# Fitting a nanobody to a YokE-like PH domain

The starting design is a 124-residue nanobody modelled against a YokE-like PH domain-containing protein from Acidihalobacter aeolianus.

Target: MAKQSGDDRFLTRRELKHLPELLLDDEQVISFASGIMDGNSWLIALTDMRIIFINKKFLWGMEFTSINLNQINAITGRTGIVMGAIAIEDGASTRTIKNVLKRCVNPFVQSANQALFALRQPRGA

Starting nanobody: EVQLVESGGGLVQPGGSLRLSCAASGRIFINNAMGWYRQAPGKGRELVAGINTNINEIGYADSVKGRFTISRDNAKNTLYLQMNSLRPEDTAVYYCAFDNFGLDIYDEDDYEYWGQGTLVTVSS

Predicted structure:
Amino acid sequence: MAKQSGDDRFLTRRELKHLPELLLDDEQVISFASGIMDGNSWLIALTDMRIIFINKKFLWGMEFTSINLNQINAITGRTGIVMGAIAIEDGASTRTIKNVLKRCVNPFVQSANQALFALRQPRGA
Amino acid sequence: EVQLVESGGGLVQPGGSLRLSCAASGRIFINNAMGWYRQAPGKGRELVAGINTNINEIGYADSVKGRFTISRDNAKNTLYLQMNSLRPEDTAVYYCAFDNFGLDIYDEDDYEYWGQGTLVTVSS
């Protein structure tokens, strides 16, 4: 993850120091994965409320978007020999992050599915 | 902002044991990386042991395998290092290291936060 390119060195970490500023007061970050989507480097952060997509551009050009967990229909992972992919399906589209390190795919997908399950537990469940 | 509080260092005879503790507080993600590094006089800082809970990885330096055990109390965000069969070459300042993103426990530059260090002296 950290060795995908020289562009990920200090700039990515400086931009990610601002991630807590985007979180709601009681929002908890659970897991991370990194890969390529639409030709760009993205970091995806799983929280107990949503998945946040963070585009790893230059410091002043970093882009954020998110999908609330309650709007996610499916999260699936695929692994090859060294790399894998994570696909996130909402009602409108599927976002696929490719070139994810193999060892990161299953932990992220499992944590995401656990978070989806926990979110959909009603009080009487 | 993450703060690290280390304890447990001291003077011990060769063959003895010490247990280091590091309590982390602040804006801490559920999964993260923590590690112990050490720096002996005149040497660079080196990894002793690390834990990455994002991918369930634990690593040790070859020089401490079988003698040191890293562990973590996730509820307290506290990292431990049990050091047994201590040798004079284990004498160093031991540093706790922490990173919320937890990508590579073996890369010193991946850790954003560091404790002030606790001195371990192994001597007669």

In CDR1, F29 rests against the target's L19, V29 and F32, while the binder's I30 pairs backbones with target V29. In CDR2, N54 hydrogen-bonds to target S31 and the backbone of F32. CDR3 sets F101 against target L16, L19 and F32, with salt bridges nearby.

All structures and outcomes here are computed predictions, and none comes from an experiment. Numbering is sequential along each chain, without an antibody scheme. Every change is made to the binder, on the running best.

## The loops around target F32

Round 1. What happens when I30W, N54Y, L103D and D107Y are made together?

Result: The modelled interface deteriorates. The original residues supply hydrogen bonds along the target's V29 to F32 stretch, packing against its M1 and a salt bridge to its K3. The variant cannot be placed reliably, and no single change can be blamed.

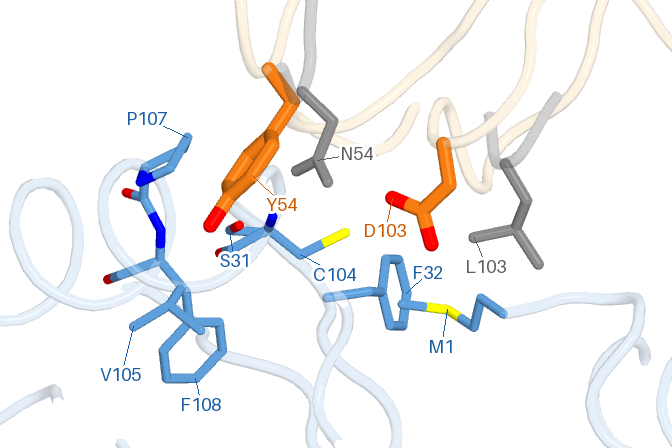
N54Y and L103D are overlaid on the earlier pose, with old side chains gray, new ones orange, and target residues including M1, S31 and F32 blue. Dashes in these pictures mark polar contacts in a single prediction; the text goes by what most predictions agree on, which may be fewer bonds.

Round 2. How does F29M fare?

Result: Predicted affinity decreases. F29 lies against target L19, V29 and F32, whereas the methionine variant has no dependable pose. A flexible chain may fill this hydrophobic patch less well than a flat ring.

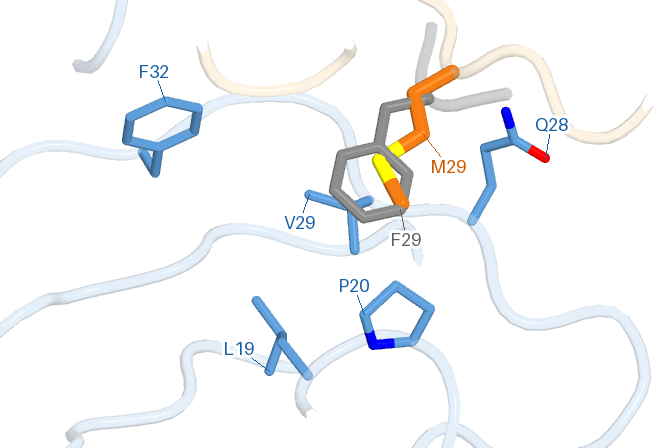
F29M is shown beside target L19, V29 and F32.

Round 3. What do I28L, F29Y, F101N and L103A do in combination?

Result: They are predicted to be harmful, and the binder's placement becomes uncertain. Removing the F101 ring from target L16, L19 and F32 is a plausible cause, though the changes are not separated.

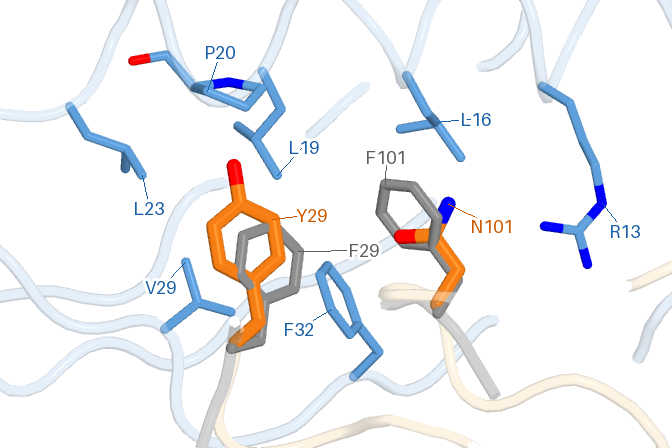
F101N and F29Y are overlaid on the earlier pose near target L16, L19, V29 and F32.

Round 4. What about I28T, N54H, F101L and D110A?

Result: Predicted affinity decreases, and no convincing pose emerges. Binder I28 and D110 only graze the target beforehand, so suspicion falls, without proof, on disturbing the hydrogen bonds of N54 or the packing of F101. The starting design remains the running best.

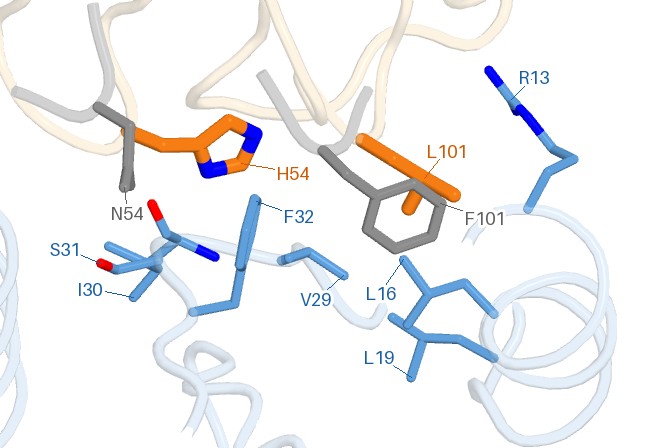
F101L and N54H appear with target L16, L19, S31 and F32.

## CDR2 and CDR3 at the target's strand and helix

Round 5. How does N54Q affect the design?

Result: The modelled interface improves, and Q54 is carried forward. It keeps the hydrogen bond to the backbone of target F32 and packs against S31, where asparagine makes a hydrogen bond. The longer amide may reach the strand more comfortably. The gain comes despite losing the salt bridge between binder E112 and target K17.

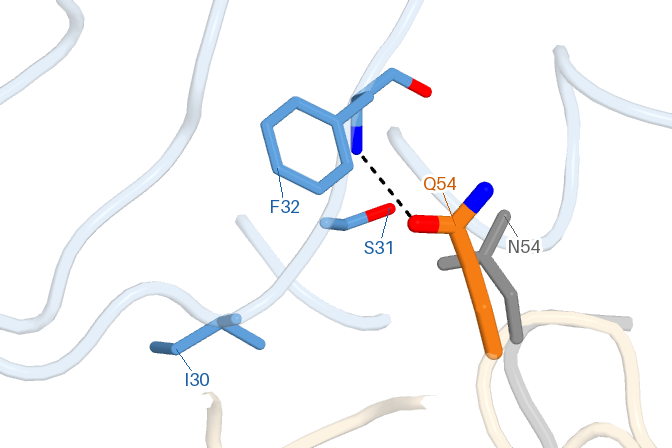
N54Q is drawn against target I30, S31 and F32.

Round 6. What follows from D107H?

Result: It is predicted to be harmless but brings no gain, so it is not kept. In the running best, D107 has no stable target partner, and histidine finds none either. Some packing disappears elsewhere, including binder F101 against target L19, at no evident cost.

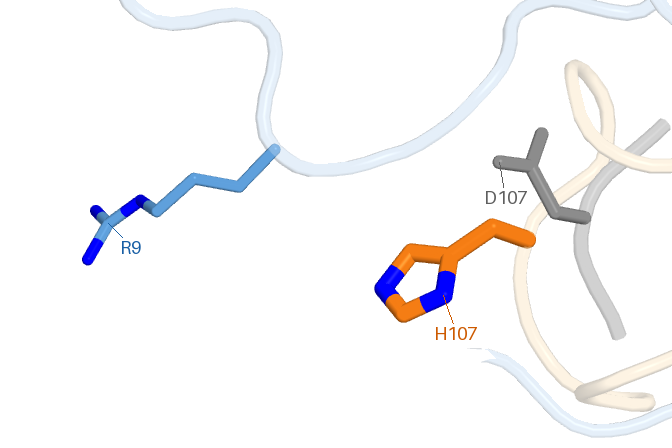
D107H is shown with target R9.

Round 7. What is the effect of Q54H?

Result: Predicted affinity decreases. Glutamine touches target S31 and bonds to the F32 backbone, while the histidine variant has no trustworthy placement. A rigid ring probably cannot present its hydrogen-bond donor as either amide does.

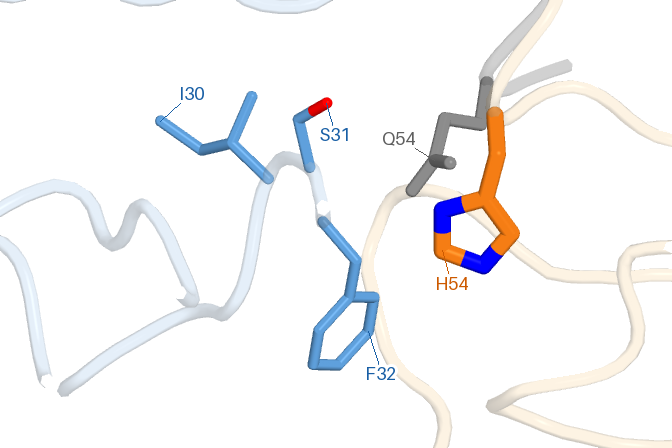
Q54H appears beside target I30, S31 and F32.

Round 8. How does F101Y compare with the running best?

Result: The change is predicted to be helpful and is kept. The ring still lies against target L16 and F32, though no longer L19, and gains a hydrogen bond to the L16 backbone. Giving the added hydroxyl a partner likely outweighs the packing lost here and at binder R27 and L103.

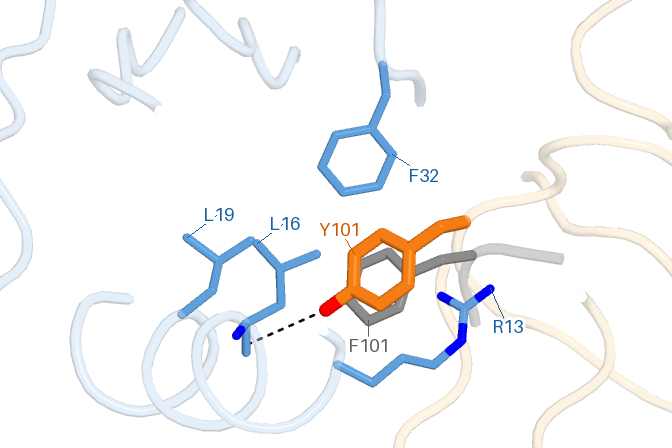
F101Y is drawn among target R13, L16, L19 and F32.

## CDR1, CDR3 and the target's N-terminal region

Round 9. What comes of combining F29Y, D104N, D107H and D110I?

Result: Predicted affinity increases greatly, and all four changes enter the running best. Y29 keeps phenylalanine's contacts with target V29 and F32, but the pose shifts. N104 and H107, at positions previously making little or no contact, both pack against and hydrogen-bond to target D8. Position 110 trades a backbone hydrogen bond to target R13 for one to R9, and its isoleucine lies against D8 and R9. The salt bridge from binder D99 also moves from R13 to R9.

Removing negative charges may let CDR3 approach the target's acidic D7 and D8. No single change earns the credit, and D107H alone makes no appreciable difference in round 6.

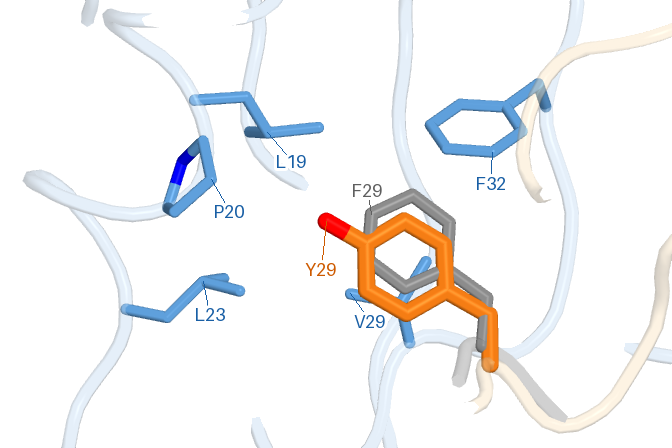
F29Y is shown with target L19, P20, L23, V29 and F32.

Round 10. What does L103D do on its own?

Result: The modelled interface deteriorates sharply. Leucine nestles among target D7, F10, R103 and C104 and pairs its backbone with D8. Aspartate offers only a backbone hydrogen bond to target R103, and binder Q54 and Y101 lose contacts with target F10. This partly hydrophobic site seems to need nonpolar bulk, despite the nearby arginine.

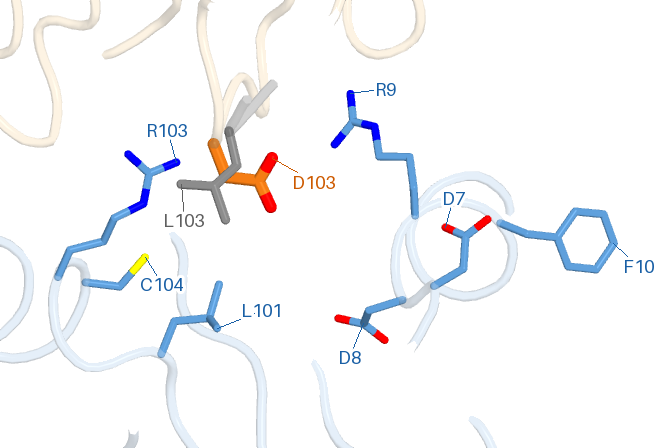
L103D appears among target D7, D8, F10, R103 and C104.

Round 11. How does the design respond to Y29A?

Result: Predicted affinity decreases steeply. With the ring that covers target V29 and F32 cut back to a methyl group, the binder has no reliable pose. That suggests the ring is an anchor.

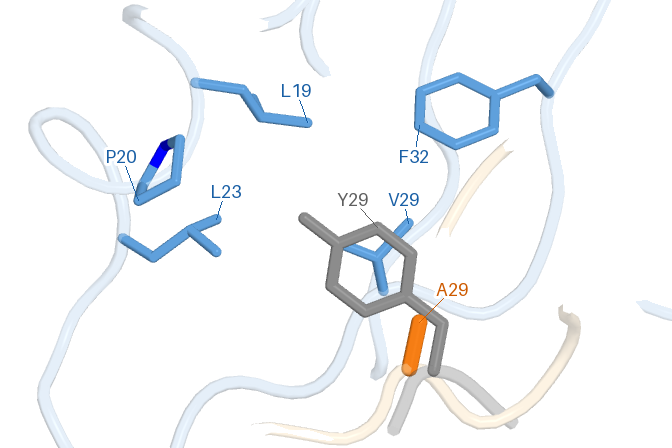
Y29A is drawn near target L19, V29 and F32.

Round 12. And how does it respond to Y29V?

Result: This change is predicted to be very harmful. The valine still touches target V29 and F32, and binder I28 and N31 gain hydrogen bonds. However, binder I30 loses its packing against target V29, as does L103 against target R103 and C104. The contacts only partly explain so large a drop; valine may simply cover too little surface.

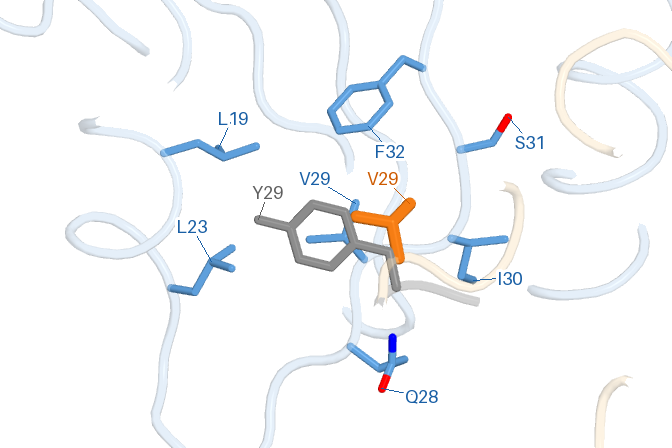
The binder's Y29V is shown with the target's L19, Q28, V29 and F32.

## CDR3 beside target D8 and R9

Round 13. What happens with I110V?

Result: Predicted affinity is about unchanged, and I110 stays. Valine preserves both the packing against target D8 and R9 and the backbone hydrogen bond to R9, so isoleucine's extra carbon appears dispensable.

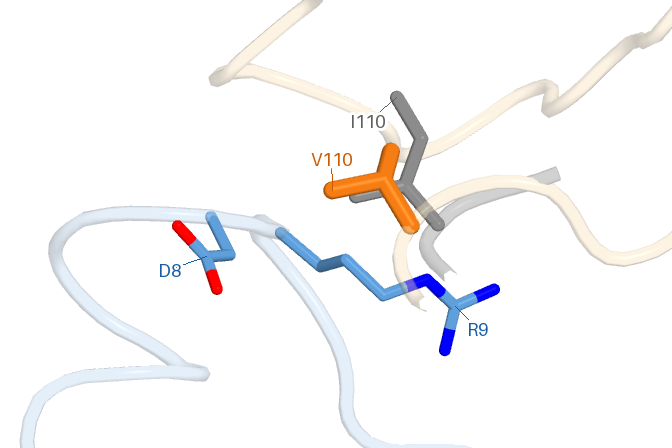
I110V appears beside target D8 and R9.

Round 14. What happens with I110L?

Result: The modelled interface deteriorates. Leucine keeps touching target R9 but leaves D8, and its backbone hydrogen bond moves to R13. Binder Y101 also loses contacts with target F10, L11 and L19. Isoleucine and valine both branch at the beta carbon, a shape that may hold this loop in place better.

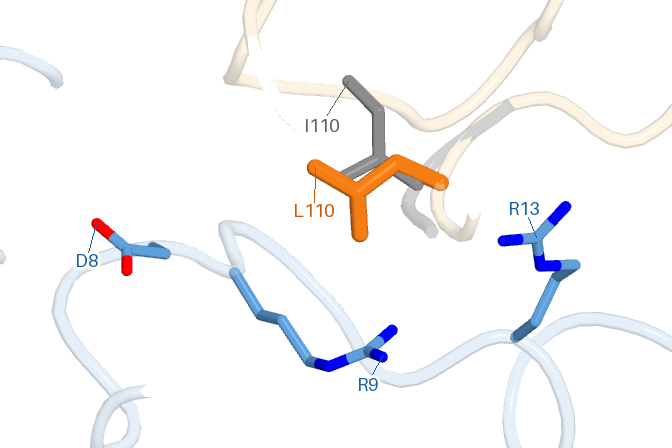
I110L is drawn with target D8, R9 and R13.

Round 15. How do Q54A, N104T, H107Y and I110R fare together?

Result: The set is predicted to be very harmful. The pose shifts, A54 only brushes the target, and T104 has no lasting partner. Y107 moves to target Q4, and R110 to target G6 and F10. Losing the hold on target D8 and the hydrogen bonds to the strand probably matters, but the individual costs are unknown.

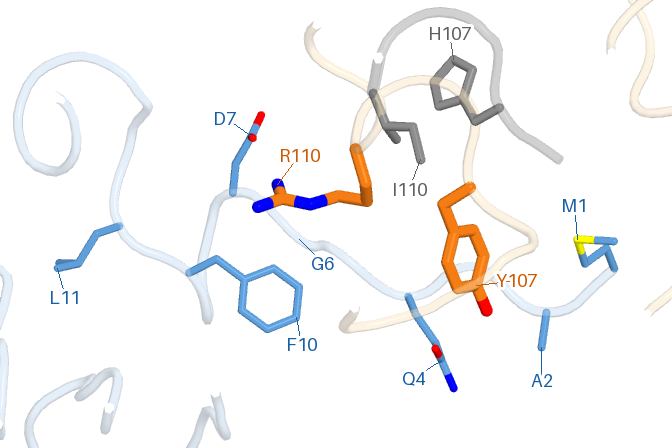
I110R and H107Y are shown near target Q4, G6, D7 and F10.

## The whole interface

The best design overall comes from round 9. It carries F29Y, N54Q, F101Y, D104N, D107H and D110I, and its modelled interface is confidently placed and far better than the starting one.

Final nanobody: EVQLVESGGGLVQPGGSLRLSCAASGRIYINNAMGWYRQAPGKGRELVAGINTQINEIGYADSVKGRFTISRDNAKNTLYLQMNSLRPEDTAVYYCAFDNYGLNIYHEDIYEYWGQGTLVTVSS

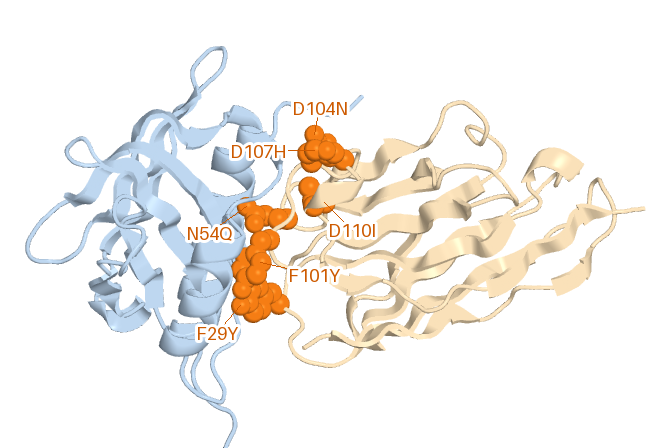
The final complex has the target in pale blue, the binder in pale orange, and side chains that differ from the start as orange spheres.

The predictions favor aromatic rings at binder positions 29 and 101, covering the target's hydrophobic surface around L16, L19, V29 and F32, with tyrosine preferred at 101. Along the target strand, they favor glutamine at binder position 54, alongside the hydrogen bonds that binder I30 and N31 make to the target backbone.

In CDR3, they favor leucine at 103 against target F10 and C104, and isoleucine or valine at 110 against target D8 and R9. Polar, non-acidic residues at binder positions 104 and 107 appear to suit target D8, although that evidence comes only from combined changes.

The binder changes they disfavor are a small or flexible replacement for the ring at 29, histidine at 54, aspartate at 103 and leucine at 110.